# Nanobody mutations against a Burkholderiales DUF469 protein

The starting design is a 122-residue nanobody whose CDR loops sit against strands, a helix and a loop of its target, a DUF469 domain-containing protein from Burkholderiales. All structures and binding effects here are computed, and none has been measured. Residues are numbered sequentially along each chain, without an antibody scheme.

Target sequence: MPAHTKGKYNLRQRKKLKLGEFQELGFDVTAKLTKELSQEERTAFIDALIAAIDDMGLLFGGGFNGGFEGFVVVDALRGSVSKEQRNAFKTWLESRAELKDVVVGPLKDAWYST

Starting nanobody: EVQLVESGGGLVQPGGSLTLSCAASGFTFLLPYMAWYRQAPGKKRELVAGIKQGGRTNYMDSVKGRFTISRDNAKNSVYLQMNSLRAEDTAVYYCAAIGLIPARWGGRRDYWGQGTLVTVSS

In CDR1, Phe29 lies over target Gly62 and Gly63, and Pro32 rests on target Leu59. Binder Leu30 meets target Ile50 and shares a main-chain hydrogen bond with target Gly62. In CDR2, Lys52 forms a salt bridge with target Asp75, Arg56 pairs with target Asp54 and Asp75, and Gln53 hydrogen-bonds to the backbone of target Phe60. CDR3 sets Leu100 against target Val73 and pairs Arg104 with target Glu69.

Each variant is made from the best design so far, the incumbent, and compared with it.

## N58D and L100F

Asn58 in CDR2 has no lasting target contact, while Leu100 in CDR3 touches target Val73. Changing them to aspartate and phenylalanine is predicted to be harmless but no improvement, so the incumbent stays. Asp58 remains unengaged, and Phe100 reaches target Phe71, Val73, Ala110 and Trp111. There seems to be room for a ring, although the wider contact brings this pair no net benefit.

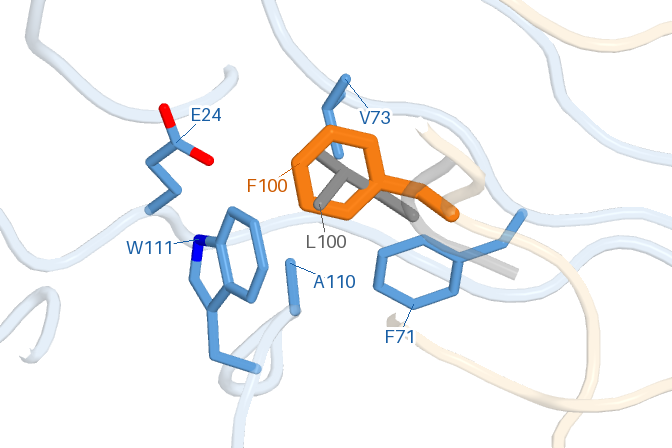
L100F near target Phe71, Val73, Ala110 and Trp111, with the old side chain in gray, the new one in orange and target residues in blue. These views use one predicted model apiece and draw its polar contacts as dashes; the text goes by what most predictions agree on, which may be fewer bonds.

## I101P and R109T

Neither Ile101 nor Arg109, both in CDR3, holds a consistent contact with the target. Proline and threonine in their places have a neutral predicted effect and are not kept. Pro101 meets target Phe71, and binder Pro102 gains target Ala110 and Trp111. These added contacts do not explain why the result is unchanged.

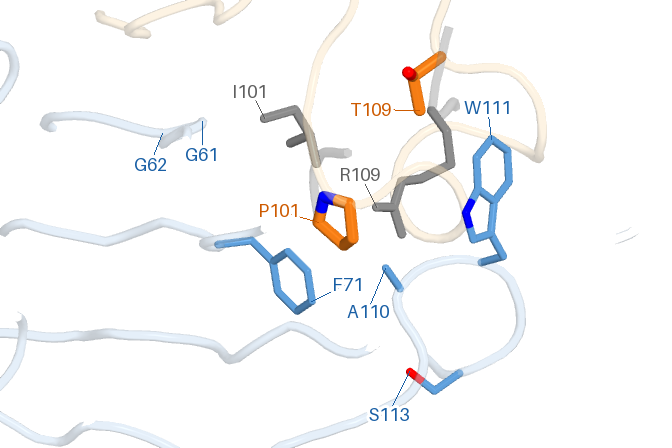
I101P and R109T with target Phe71, Ala110 and Trp111.

## P32A

Alanine replaces Pro32, the CDR1 residue resting on target Leu59. The mutation is predicted to be very harmful and is dropped. The nanobody can no longer be placed reliably, so there are no new contacts to read. Proline restricts the backbone as well as offering a nonpolar ring, and alanine may lose both the loop's shape and its fit.

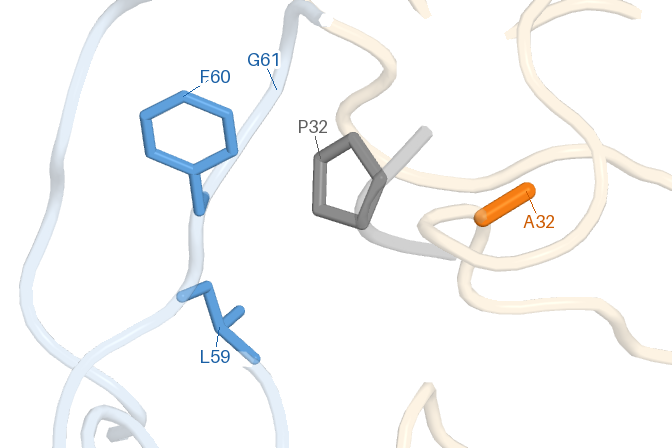
P32A beside target Leu59, Phe60 and Gly61.

## R109L

Arg109 in CDR3, which has no regular partner on the target, becomes leucine. Predicted binding is about the same, and the incumbent stands. Leu109 finds no partner either, which suggests that the positive charge here does little for the interface.

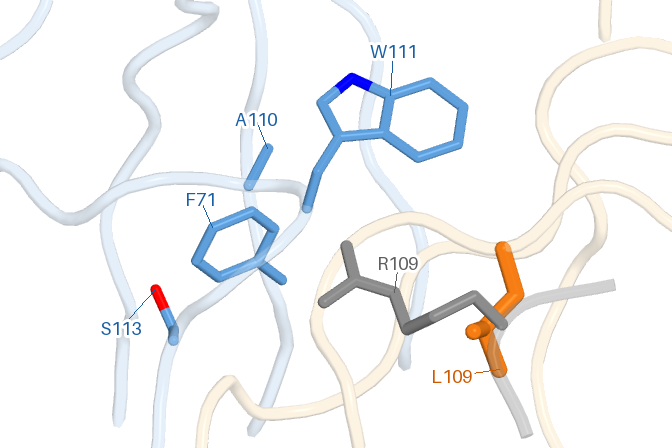
R109L with target Phe71, Ala110, Trp111 and Ser113.

## L100D and D110K

In CDR3, aspartate replaces Leu100, which lies against target Val73, and lysine replaces Asp110, which grazes target Trp111. The pair is predicted to be harmful and is discarded. Neither new residue keeps hold of the target, though binder Leu30 gains target Ile46. A carboxylate is costly to bury against valine, making L100D a plausible cause, but the charge reversal could also contribute.

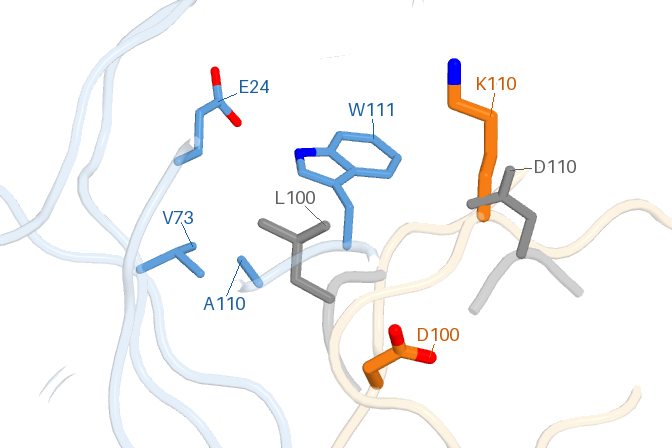
L100D and D110K with target Glu24, Val73, Ala110 and Trp111.

## T28V

Thr28 in CDR1 just brushes target Phe64, and valine exchanges its hydroxyl for a methyl group. This is predicted to be harmless, with no gain to carry forward. Val28 only skims target Gly62 and Gly63, so the position is probably too peripheral for such a small change to matter.

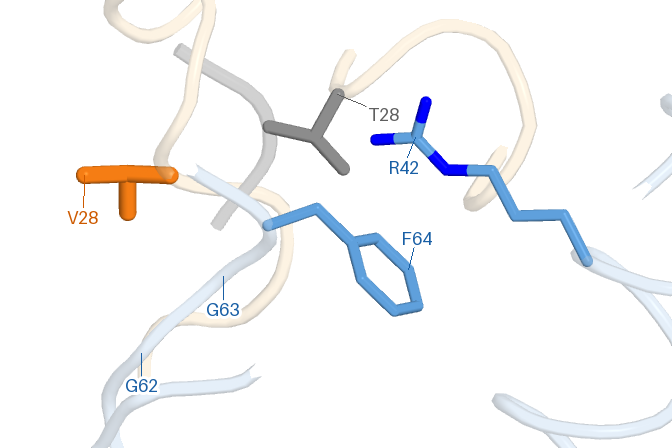
T28V near target Gly62, Gly63 and Phe64.

## P32L

Leucine puts a larger nonpolar side chain where CDR1 Pro32 meets target Leu59. The predicted effect is harmful, and proline stays. Leu32 still touches target Leu59, and binder Gln53 gains target Ile50. The loss is smaller than with alanine, perhaps because leucine replaces some of proline's packing, though neither supplies its backbone constraint.

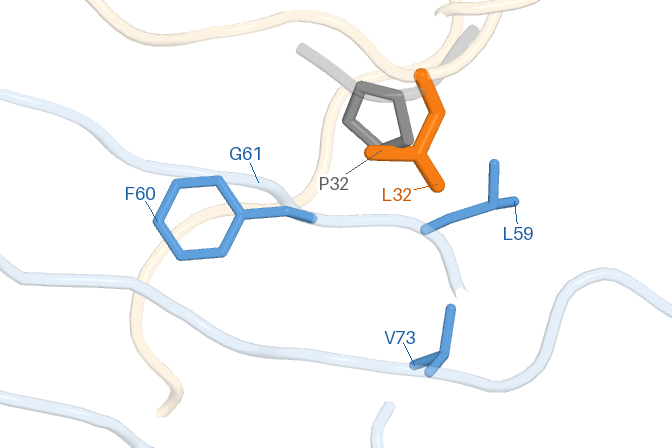
P32L with target Leu59, Phe60, Gly61 and Val73.

## R109S

Small, polar serine takes the place of Arg109, a CDR3 residue without a stable target contact. The change is predicted to be neutral and is not adopted. Ser109 is also unengaged, while binder Phe29 picks up target Phe64 and binder Pro102 picks up target Gly70. With arginine, leucine and serine faring alike, this position appears permissive.

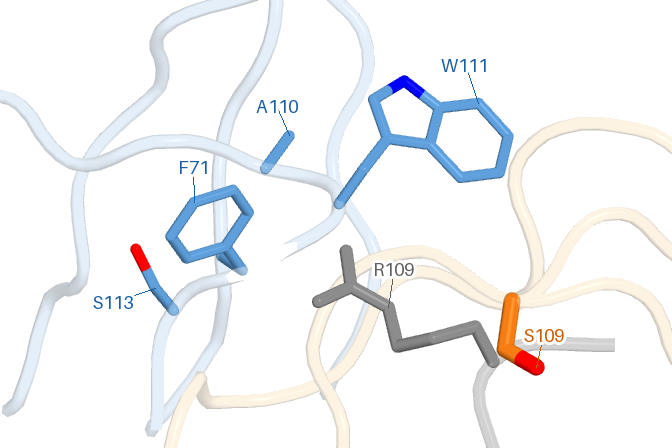
R109S with target Phe71, Ala110, Trp111 and Ser113.

## G54Y and R104W

Tyrosine replaces CDR2 Gly54, which lightly touches target Ile50, and tryptophan replaces CDR3 Arg104, the salt-bridge partner of target Glu69. Together they are predicted to be harmful, leaving the incumbent in place. No dependable binding arrangement emerges. Tryptophan cannot make the salt bridge, and tyrosine may crowd the target helix, but these effects cannot be separated.

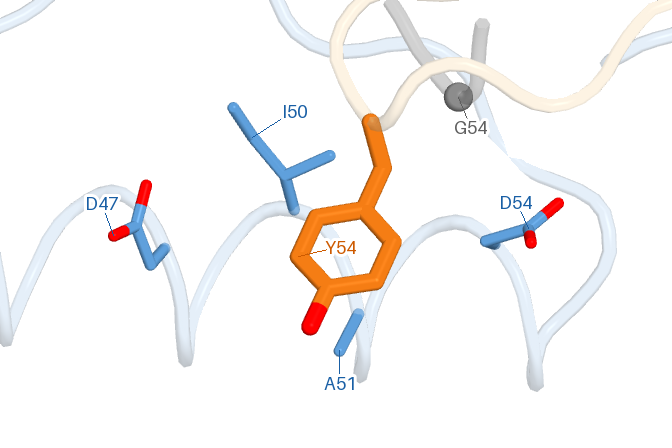
G54Y beside target Asp47, Ile50, Ala51 and Asp54.

## T28S and P32R

Both mutations fall in CDR1, where Thr28 grazes target Phe64 and Pro32 sits on target Leu59. Serine and arginine here are predicted to be severely harmful and are rejected. The variant's placement is too uncertain to assign contacts. Given the single mutations of Pro32, a long, charged residue at this nonpolar site is the likelier cause, although T28S is not tested alone.

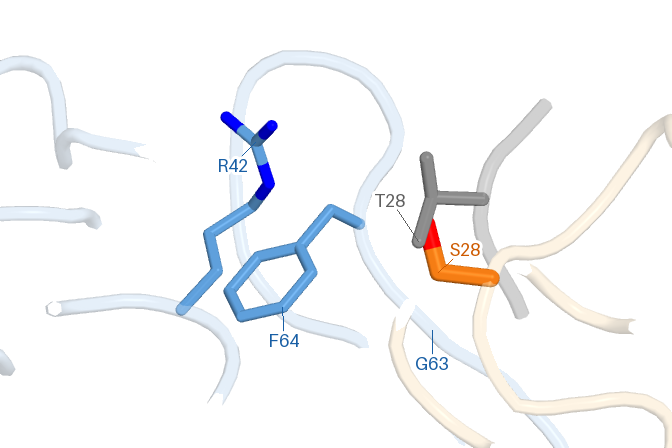
T28S near target Arg42, Gly63 and Phe64.

## G54T

Threonine adds a short, branched side chain at CDR2 Gly54, which scarcely reaches target Ile50. The mutation is predicted to be helpful, and this variant becomes the incumbent. Binder Thr54 now nestles against target Asp54 on the helix. A compact side chain probably fills space that glycine leaves empty, without the bulk of tyrosine.

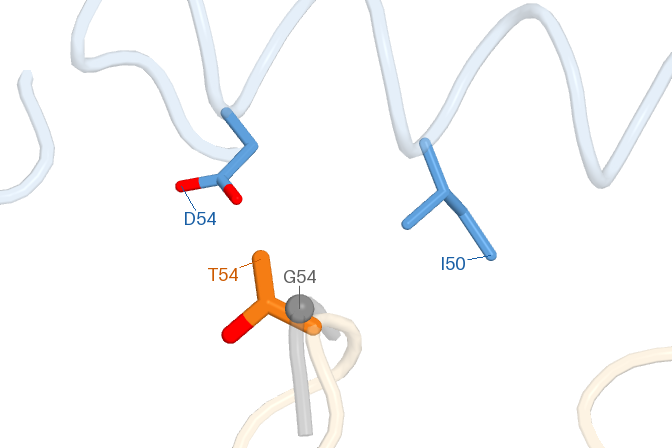
G54T beside target Ile50 and Asp54.

## P102Y

In the new incumbent, CDR3 Pro102 lies against target Glu69 and Gly70. Tyrosine here is predicted to be very harmful and is not retained. Tyr102 makes only a glancing contact with target Phe71. Binder Leu100 loses target Val73, while binder Ile101 takes up target Phe71 and Val73. This exchange suggests that the proline holds CDR3 in a shape that positions its neighbors.

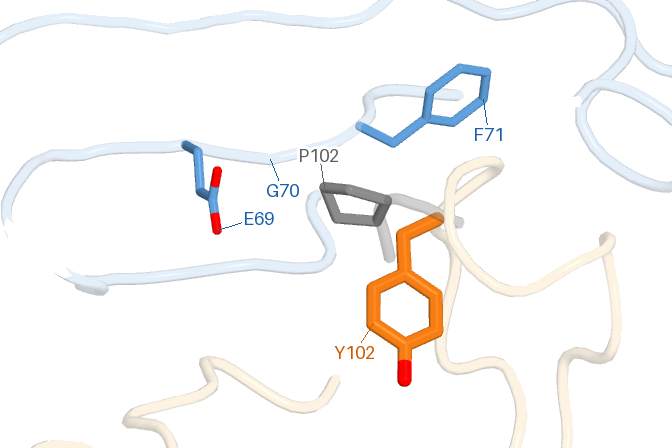
P102Y with target Glu69, Gly70 and Phe71.

## P32T and R104Y

CDR1 Pro32, which now spans target Leu59, Phe60 and Gly61, becomes threonine. CDR3 Arg104, paired with target Glu69, becomes tyrosine. A strongly harmful effect is predicted, so neither is kept. There is no trustworthy model of the complex to inspect. Losing the proline's constraint, the arginine's charge or both could account for the result.

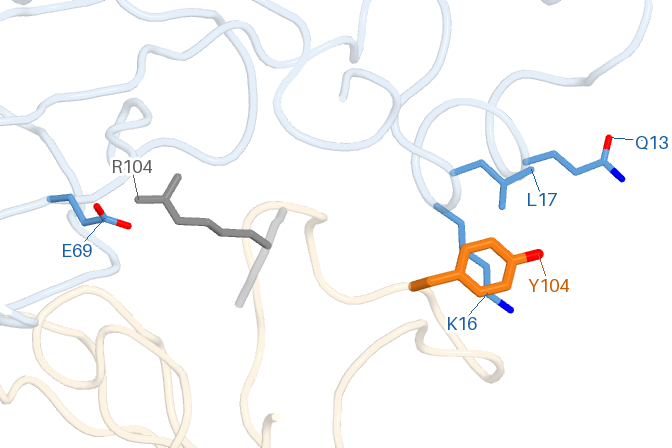
R104Y, with the variant laid onto the earlier design's pose, near target Gln13, Lys16, Leu17 and Glu69.

## L31Y and P32N

In CDR1, tyrosine replaces Leu31, which brushes target Phe60, and asparagine replaces Pro32, which covers target Leu59 through Gly61. The combination is predicted to be highly harmful, and the incumbent holds. Tyr31 has no persistent contact, and Asn32 retains only target Leu59. A polar, more flexible residue probably fits this strand less well than proline, though Tyr31 may share the blame.

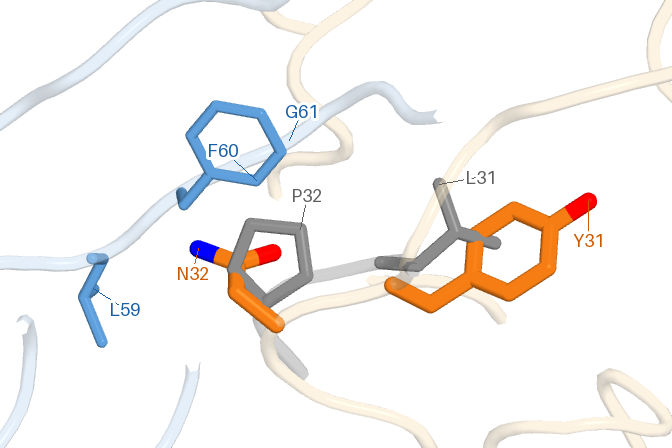
P32N and L31Y beside target Leu59, Phe60 and Gly61.

## T54G and I98L

CDR2 Thr54, which rests on target Asp54, reverts to glycine, and CDR3 Ile98, which contacts target Trp111, becomes leucine. The pair is predicted to be harmful, so Thr54 and Ile98 remain. Leu98 keeps the tryptophan contact, but Gly54 merely grazes target Ile50, and binder Arg56 loses its salt bridge to target Asp54. This fits a role for threonine in seating CDR2, without ruling out a cost from I98L.

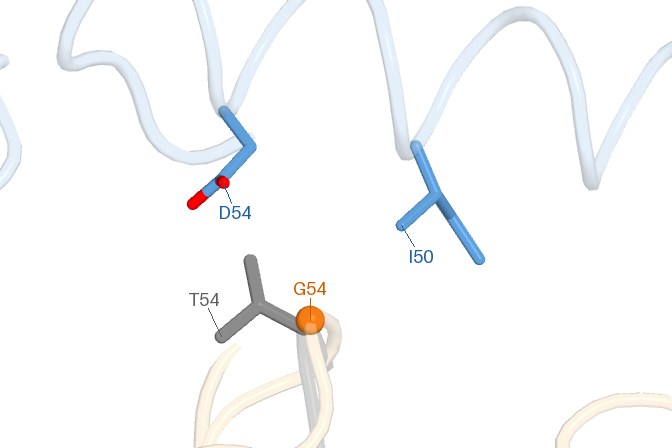
T54G beside target Ile50 and Asp54.

## R108Y

Tyrosine replaces CDR3 Arg108, which lies against target Phe71, Ala110 and Trp111. The arginine also hydrogen-bonds to the target backbone at Ala110 and Ser113 and to the Ser113 side chain, while sitting near the like charge of target Lys108. The mutation is predicted to be harmful and is dropped. Tyr108 keeps the packing against target Ala110 and Trp111 but loses Phe71 and the hydrogen bonds. Those losses apparently outweigh any relief of charge repulsion.

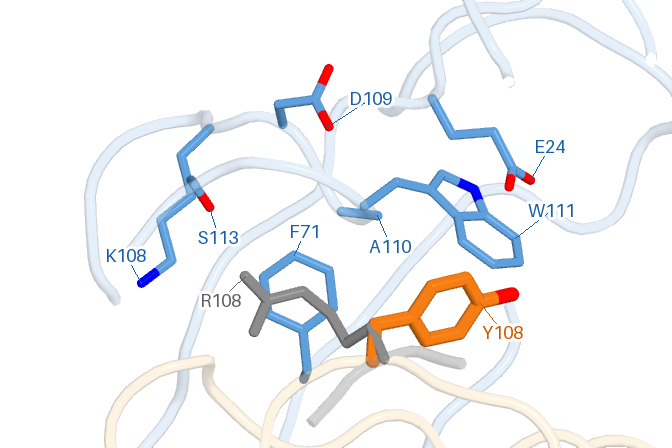
R108Y with target Phe71, Lys108, Ala110, Trp111 and Ser113.

## F29Y and A103R

CDR1 Phe29, lying on target Gly62, gains a hydroxyl, and CDR3 Ala103, which has no steady partner, becomes arginine. This pair is predicted to be helpful and joins G54T in a new incumbent.

Tyr29 covers target Gly62, Gly63 and Glu69 and hydrogen-bonds to that glutamate. Arg103 lies along target Phe71 and hydrogen-bonds to the backbone of target Asp109 and Tyr112, while its own backbone bonds to target Asp28. The new interactions seem to outweigh the hydrogen bonds lost between binder Leu30 and target Gly62 and between binder Gln53 and target Phe60. Neither mutation is tested alone, so the credit belongs to the pair.

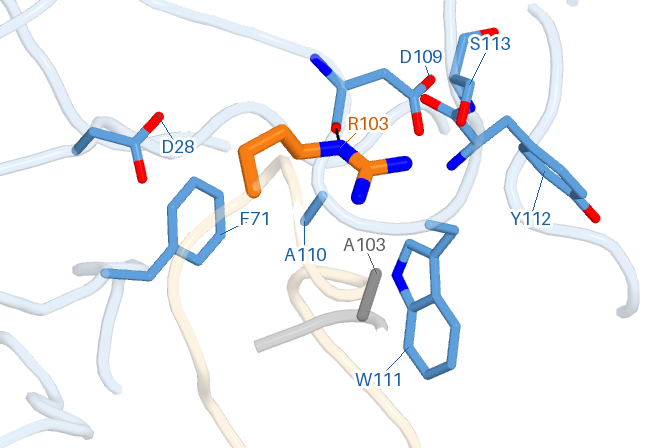
A103R, with the old binder laid onto the new pose, among target Asp28, Phe71, Asp109 and Tyr112.

## The design with F29Y, G54T and A103R

The best design overall carries F29Y, G54T and A103R. Its predicted binding is far better than that of the start, with moderate confidence in the modelled interface.

Final nanobody: EVQLVESGGGLVQPGGSLTLSCAASGFTYLLPYMAWYRQAPGKKRELVAGIKQTGRTNYMDSVKGRFTISRDNAKNSVYLQMNSLRAEDTAVYYCAAIGLIPRRWGGRRDYWGQGTLVTVSS

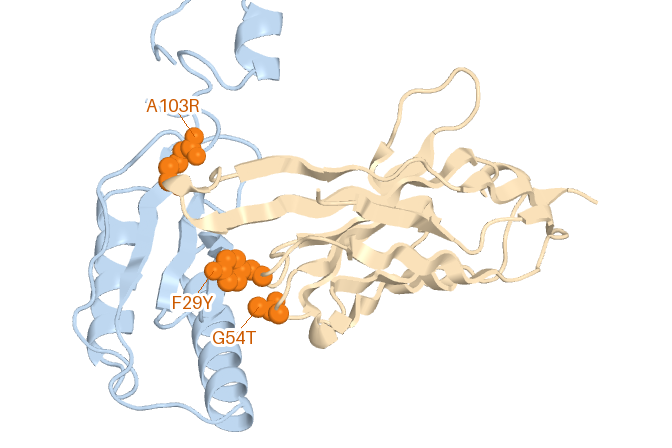
The whole final complex, with the target in pale blue, the binder in pale orange and the side chains that differ from the start as orange spheres.

## What this target wants from a binder

The predictions favor close, nonpolar packing on the target's strands. Binder Pro32 covers target Leu59 and Phe60, and binder Pro102 meets target Glu69, with both probably shaping their loops. Binder position 100 suits a hydrophobic residue, leucine or phenylalanine, against target Val73. An aromatic ring at binder position 29 lies over target Gly62 and Gly63, where tyrosine can also bond to Glu69.

Around this center, the favored design meets acidic residues and exposed backbone with positive side chains. Binder Lys52 and Arg56 serve the patch formed by target Asp54 and Asp75, with a compact threonine at binder position 54 against the helix. Binder Arg104 pairs with target Glu69. Binder Arg103 and Arg108 combine aromatic packing with hydrogen bonds to the target's C-terminal loop, and Arg108 also pairs with target Glu24.

The predictions argue most directly against replacing either proline or exchanging binder Arg108 for tyrosine. Aspartate at binder position 100 and aromatics at 104 also look unfavorable, though that evidence comes only from paired mutations. Binder positions 28, 58, 101 and 109 each tolerate some change without predicted gain, and added contacts alone are no sign of a better design.